Researcher: The target is an ESAT-6-like protein from Gordonia araii, with this sequence: MAIVNDGAMTVDPTVLLAHAKEVRSRADQGREELASHRRNIEDAAASWGPSSRRAMSERVAEWASDTRTIVANLENYADMICDAGHRYAAQEEQNTGRMNSASSSVGRDRLNLA

The starting minibinder, 73 residues long, is: MKNPYKLLLKPAFYFAKFIITSPILINNGENKEKYVKKTIKKVKDELKEMEKKMDSKDKKEMKKVIKEFEKLI

Computed backbone of the complex, before any changes:
Amino acid sequence: MAIVNDGAMTVDPTVLLAHAKEVRSRADQGREELASHRRNIEDAAASWGPSSRRAMSERVAEWASDTRTIVANLENYADMICDAGHRYAAQEEQNTGRMNSASSSVGRDRLNLA
Amino acid sequence: MKNPYKLLLKPAFYFAKFIITSPILINNGENKEKYVKKTIKKVKDELKEMEKKMDSKDKKEMKKVIKEFEKLI
């Protein structure tokens, strides 16, 4: 999440890192929930006709494959967010140092605290 | 009294919800509403294609599951 201030964009890196963790948690949950539903379906399969069993097995296998793709995309997205969070943290340290240097030459610290 | 094909209702709903709420939509950039509608249609069409392949005796109950899925969306 980005916070706009003084006409410049400032980003809170801890918010980005927390978001990445939430994204990974969602990927884990999706994987676990589908696996649980798949087990329930397979346990009930004996009561189904043979063509119905095959159709359902194929459908669930395709959903499992799609879930793997989505999970991989979520994990890549989380990696990108983590990388961005680290870059913004480094930028924030550099910007703070520059502001402190400029402020010491003018004496405006009370009015420019952000 | 149980419809064993109702066991597909929860996974279909959670699978659609998982796609829709995943941050993949953040990368679309253009139209979240269109992507959501496309995803819902995709899952519904997959259920209908599955129903076509089922034994005739099971199709009637699967159609009920598809109808209930549409109500959840």

Where do they meet?

Modeller: On a mostly helical face of the target. The binder's first helix runs from target Trp48, past His37 and Trp63, to Ile70 and Leu74. Its second helix faces target Arg59, and the following loop meets target Ser51 and Ser52. All structures and outcomes here are predictions, untested by experiment.

Researcher: What does Tyr5Trp, in the binder's first helix, do?

Modeller: Predicted binding is essentially unchanged. Either ring rests against target Trp48, so the larger one seems to add little. The starting design remains the current lead.

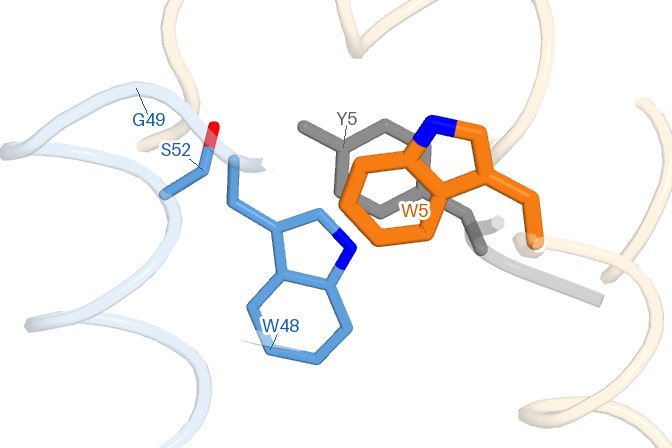
Tyr5Trp near target Trp48, with the old side chain gray, the new one orange and target residues blue. Here and below, any dashes link polar atoms that lie close in one sampled model; the discussion ignores those that don't recur across predictions.

Researcher: And Met50Tyr, in the second helix?

Modeller: It is predicted to weaken binding greatly, leaving no reliable pose. Methionine lies against target Ala55, Met56 and Arg59, where a flexible chain may fit better than a broad, rigid ring.

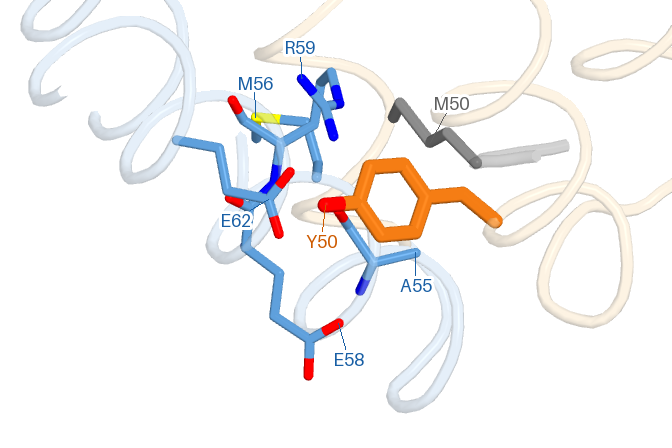
Met50Tyr overlaid on the earlier pose, near target Ala55, Met56 and Arg59.

Researcher: What about Leu8Asn, Pro11Asp, Phe18Pro and Lys53Tyr together?

Modeller: This candidate is a far poorer predicted binder and cannot be placed with confidence. In the current lead, Leu8 touches target Met56, Pro11 touches target His37, and Lys53 forms a salt bridge with target Glu58. Phe18 covers a patch including target Ile70, Val71 and Leu74. Losing hydrophobic packing and putting proline in a helix could both hurt, but the effects are inseparable.

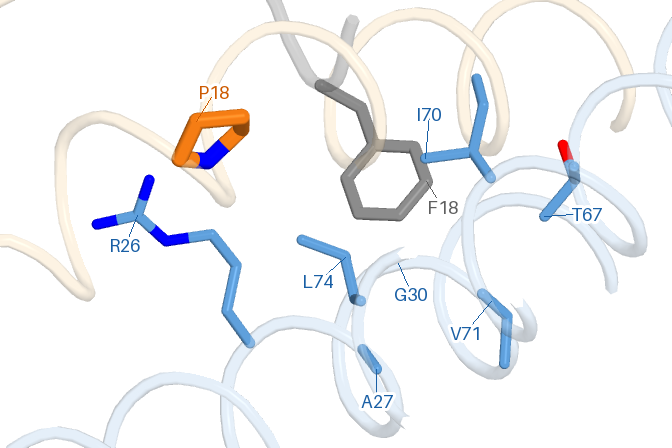
Phe18Pro overlaid on the earlier pose, near target Ile70, Val71 and Leu74.

Researcher: How do Tyr5Lys, Pro11Asn, Thr21Pro and Glu46Lys fare?

Modeller: Predicted binding is weaker. Lys5 still touches target Trp48, and Asn11 reaches target Ile41 and Trp63 as well as His37. But Pro21 loses the backbone hydrogen bond to target Arg26. Lys46 gives up a salt bridge to target Arg59 and a hydrogen bond to Trp63, pairing with target Glu62 instead. Those losses may outweigh the gains.

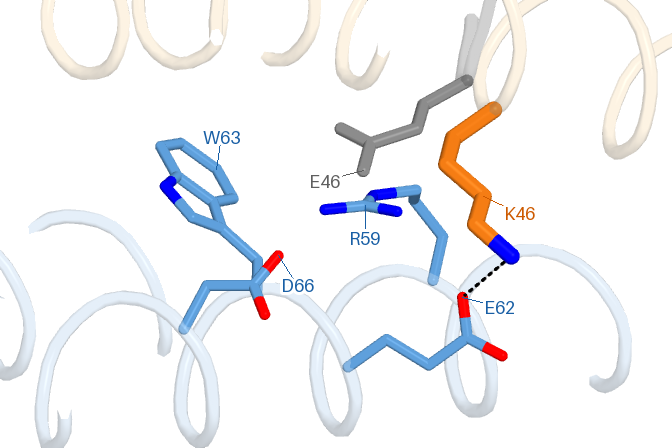
Glu46Lys among target Arg59, Glu62, Trp63 and Asp66.

Researcher: Suppose the replacements are Phe18Ser, Ile24Lys, Leu47Tyr and Met50Phe?

Modeller: They are computed to be highly unfavorable, and the pose becomes uncertain. Serine is too small to cover Phe18's hydrophobic patch, and position 50 again receives a ring. Ile24, which touches target Asn73, and Leu47, against target Trp63, change too, so no single cause stands out.

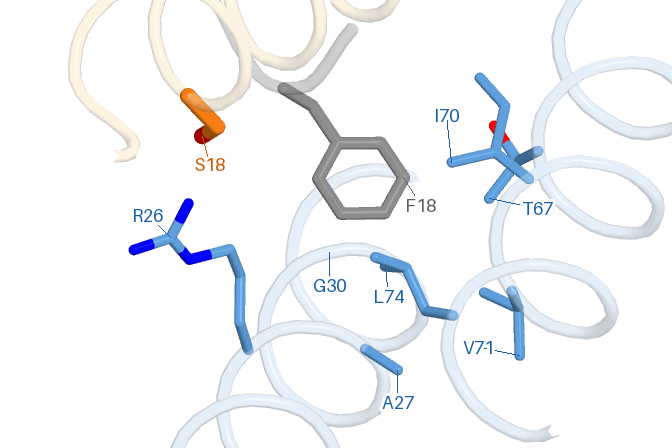
Phe18Ser overlaid on the earlier pose, near target Ile70, Val71 and Leu74.

Researcher: And Leu25Met and Ile26Met in the first loop, with Asp58Glu in the third helix?

Modeller: Predicted binding stays about level, and the current lead stands. Both methionines find contacts their predecessors lack: Met25 with target Glu22, Val23 and Arg26, and Met26 with target Asn73, Leu74 and Tyr77. Glu58 keeps a hydrogen bond to target Ser52 and touches Trp48, but loses the bond to the target's Gly49 backbone. Added contact does not guarantee a better prediction.

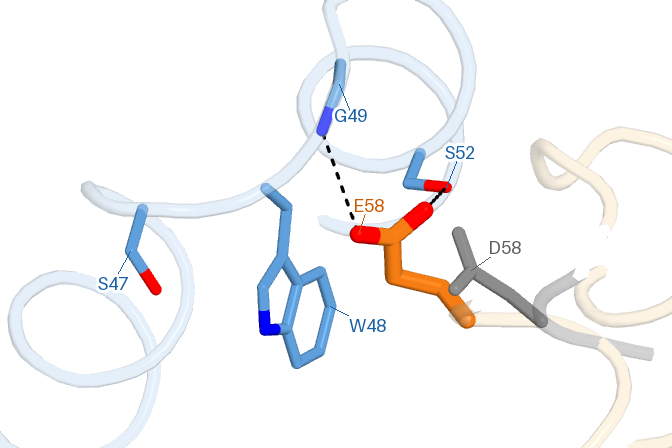
Asp58Glu near target Trp48, Gly49 and Ser52.

Researcher: What comes of Leu7Phe, Glu46Tyr, Asp55Gln and Asp58Glu?

Modeller: Predicted binding is much weaker, with no dependable pose. Leu7 only grazes the target, but Asp55 hydrogen-bonds to the side chains and backbone of target Ser51 and Ser52. A longer, neutral glutamine may not reproduce that network. Glu46's carboxylate also disappears, offering another explanation.

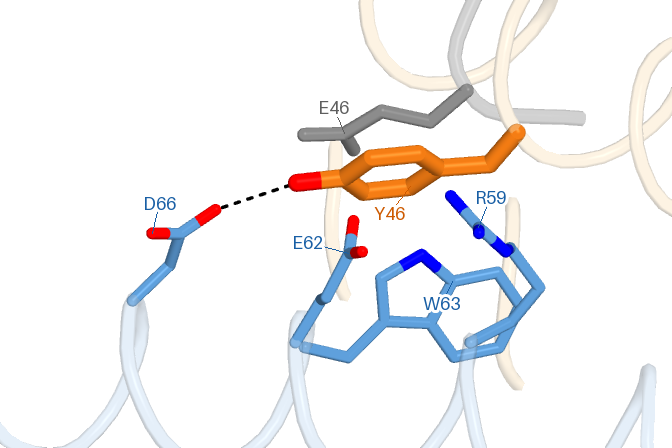
Glu46Tyr among target Arg59, Glu62, Trp63 and Asp66.

Researcher: How about Leu47Gln, Met54Phe and Lys57Gln?

Modeller: The combination is predicted to weaken binding sharply, and its placement is unreliable. In the current lead, Leu47 meets target Trp63, Met54 meets target Ser52, and Lys57 just brushes target Gly49. A polar group at 47 or a ring at 54 might disturb the packing, though neither is isolated.

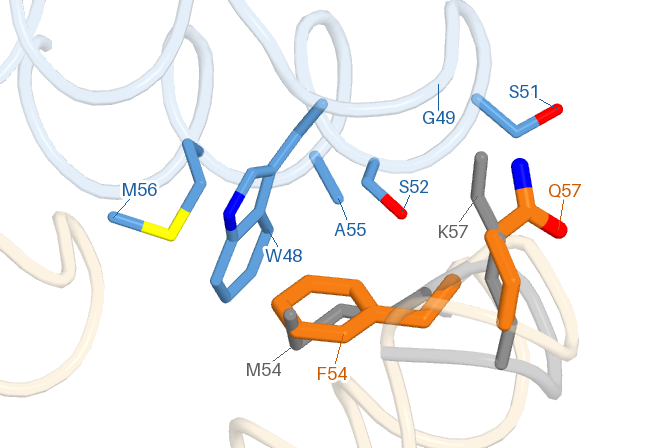
Met54Phe and Lys57Gln near target Gly49, Ser51 and Ser52.

Researcher: And Phe15Ile, Met50Tyr and Lys57Tyr?

Modeller: That is a far poorer predicted binder, without a trustworthy pose. Phe15 lies against target Trp63 and Asp66 in the current lead. However, Met50Tyr has this effect alone, so we learn little about the other replacements.

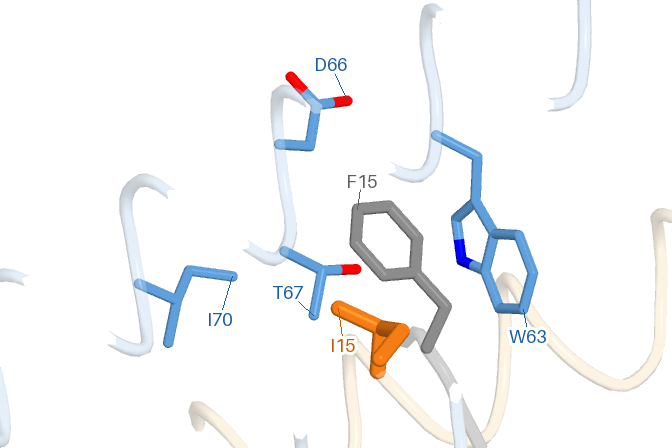
Phe15Ile near target Trp63, Asp66, Thr67 and Ile70.

Researcher: What does Glu46Met do by itself?

Modeller: It is computed to be strongly unfavorable. Methionine packs against target Arg59 and Trp63 and makes a backbone hydrogen bond with Arg59, but the salt bridge and the hydrogen bond to Trp63 vanish. Those polar contacts appear to outweigh any repulsion between glutamate and nearby target Asp66.

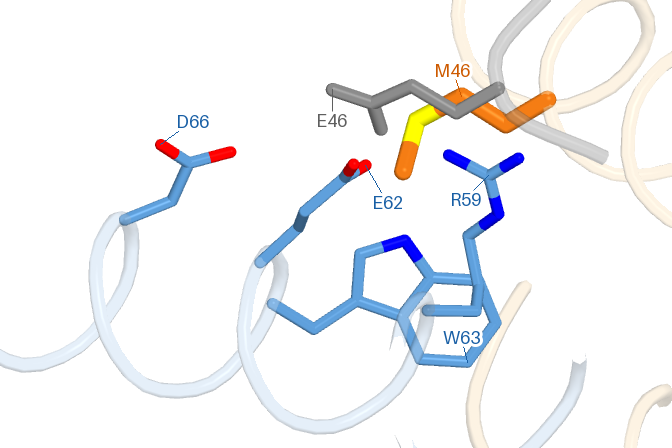
Glu46Met among target Arg59, Glu62, Trp63 and Asp66.

Researcher: What about Lys42Pro, Glu46Tyr, Met50Asn and Lys57Arg?

Modeller: Predicted binding is far weaker, and no convincing pose emerges. Proline removes Lys42's salt bridge to target Asp66 and may distort the second helix. Glu46's carboxylate and Met50's hydrophobic chain go as well, so several causes are plausible.

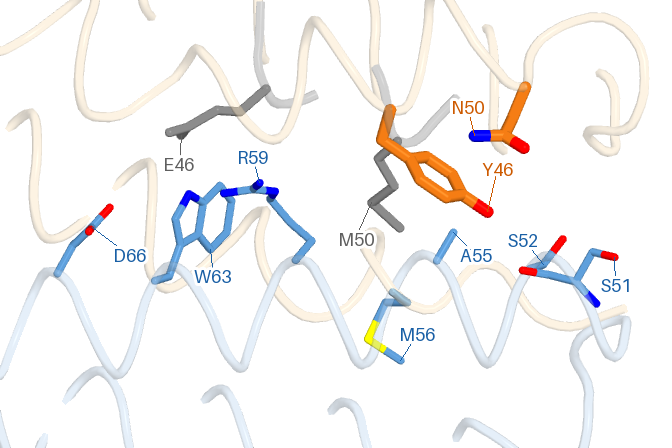
Glu46Tyr and Met50Asn overlaid on the earlier pose, near target Met56, Arg59 and Trp63.

Researcher: And Phe15Arg, in the first helix?

Modeller: It is predicted to strengthen binding, and becomes the current lead. Like phenylalanine, arginine packs against target Trp63 and Asp66, but it adds a salt bridge to Asp66. A long chain with a charged tip plausibly suits this boundary between aromatic and acidic surface, even though binder Lys10, Ala12 and Ile19 lose contacts.

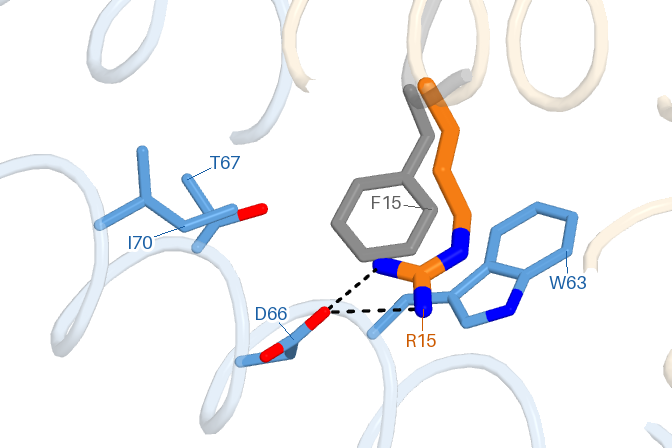
Phe15Arg near target Trp63, Asp66, Thr67 and Ile70.

Researcher: With Arg15 in place, how do Tyr5Phe, Ser22Ala and Ile26Met fare?

Modeller: The candidate is a poorer predicted binder. Phe5 still meets target Trp48, Ala22 still meets target Leu74, and Met26 gains target Asn73, Leu74 and Tyr77. These contacts do not explain the decline.

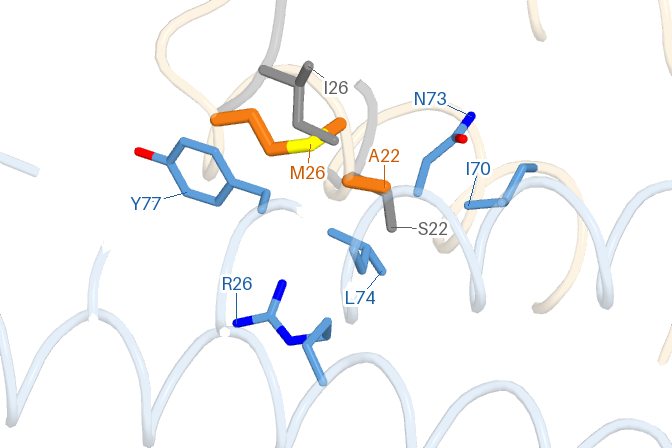
Ile26Met and Ser22Ala near target Asn73, Leu74 and Tyr77.

Researcher: And Lys10Gly, Pro11Phe and Tyr14Phe, all in the first helix?

Modeller: Predicted binding is stronger, and all three join Arg15 in the current lead. Where proline touches target His37 and Trp63, Phe11 also reaches Leu34, Arg38 and Val60. Phe14 gives up tyrosine's hydrogen bonds to the target backbone at Gln29 and Gly30, but adds packing against target Leu34 and Thr67. Position 10 hardly touches the target either way. Fuller hydrophobic packing is a likely reason, though no replacement can take sole credit.

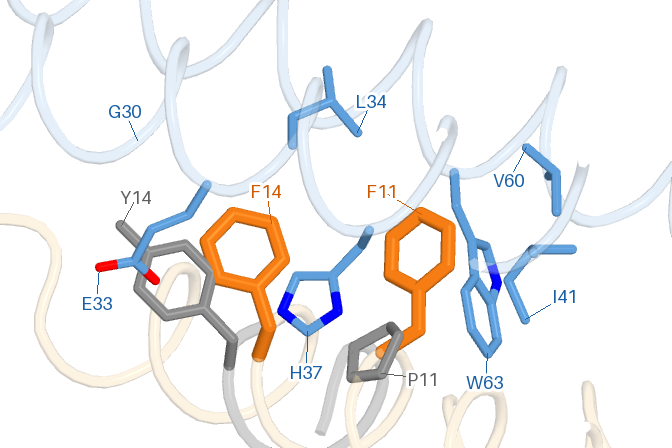
Tyr14Phe and Pro11Phe near target Leu34, His37, Val60 and Trp63.

Researcher: What does Glu46Tyr alone do to this design?

Modeller: It is predicted to weaken binding greatly. Tyrosine keeps the packing against target Arg59 and Trp63, but loses the hydrogen bond to Trp63 and the backbone bond with Arg59. Glu46 has no salt bridge in this lead, so the Trp63 bond, also missing with methionine and lysine, may be the important one.

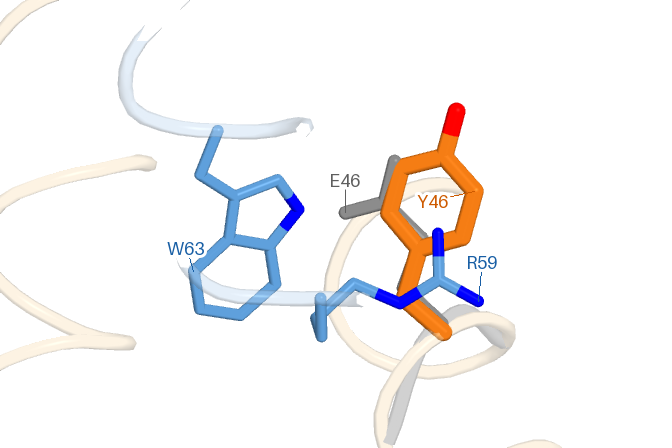
Glu46Tyr beside target Arg59 and Trp63.

Researcher: And Phe14Arg?

Modeller: It is computed to be unfavorable. Arginine forms a salt bridge with target Glu33 and still touches His37, but loses the ring's packing against target Gly30, Leu34 and Thr67. Here a charge pair apparently cannot make up for the lost surface.

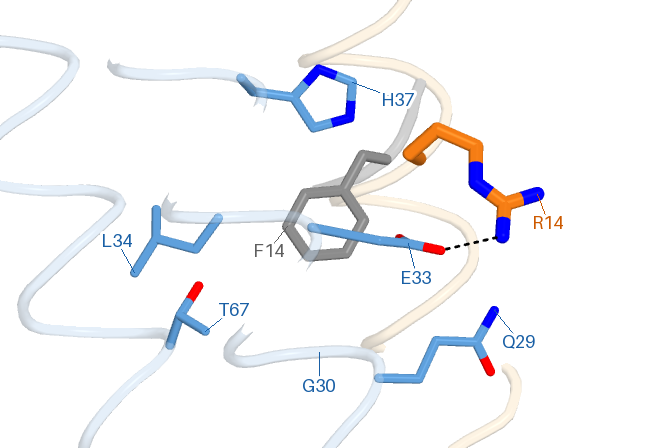
Phe14Arg near target Gly30, Glu33, Leu34, His37 and Thr67.

Researcher: What about Tyr5Phe, Leu7Lys, Leu8Val and Arg15Ile?

Modeller: This is a better predicted binder, and it becomes the current lead. Phe5 keeps its packing on target Trp48 without tyrosine's hydrogen bond, and Lys7 touches target Asn40 as leucine does. Val8 meets target Trp48 and Met56, whereas leucine meets Trp63. Ile15 stays against target Trp63 but drops the salt bridge to Asp66, which binder Lys42 now supplies. Binder Ile19 and Leu25 gain target Ile70 and Asn73, respectively. The helix may sit better overall, but credit cannot be divided. Evidently position 15 need not be charged.

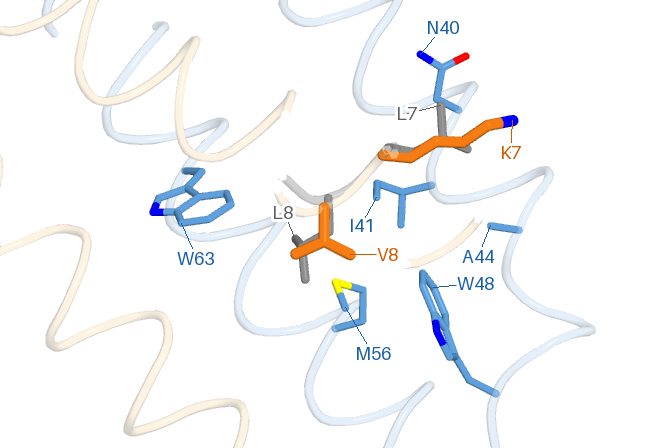
Leu8Val and Leu7Lys near target Asn40, Trp48, Met56 and Trp63.

Researcher: Which design comes out best overall?

Modeller: That last candidate, whose predicted binding is far stronger than the starting design's, with a confidently modelled interface. It carries Tyr5Phe, Leu7Lys, Leu8Val, Lys10Gly, Pro11Phe, Tyr14Phe and Phe15Ile.

Its sequence is: MKNPFKKVLGFAFFIAKFIITSPILINNGENKEKYVKKTIKKVKDELKEMEKKMDSKDKKEMKKVIKEFEKLI

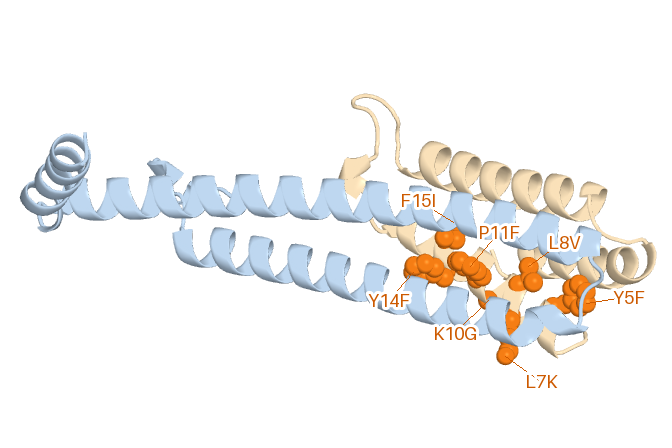
The final complex, with the target pale blue, the binder pale orange and side chains that differ from the start as orange spheres.

Researcher: So what does this target want from a binder?

Modeller: The predictions favor a hydrophobic stripe along the binder's first helix. Phe5 and Val8 meet target Trp48, Phe11 and Phe14 pack around target Leu34 and His37, and Phe18 covers target Ile70, Val71 and Leu74. Position 15, against target Trp63, accepts arginine or, in the final setting, isoleucine, with binder Arg15 or Lys42 pairing with target Asp66.

In the second helix, they favor glutamate at 46, hydrogen-bonded to target Trp63 beside Arg59, and flexible methionine at 50, against target Ala55 and Met56. Leu47 against target Trp63 and Asp55 bonded to target Ser51 and Ser52 also look worth keeping, although they and Phe18 change only in combinations.

The clearest things to avoid are methionine or tyrosine at 46, tyrosine at 50 and arginine at 14. New prolines in the helices are suspect too, and extra contacts from the first loop bring no evident predicted benefit.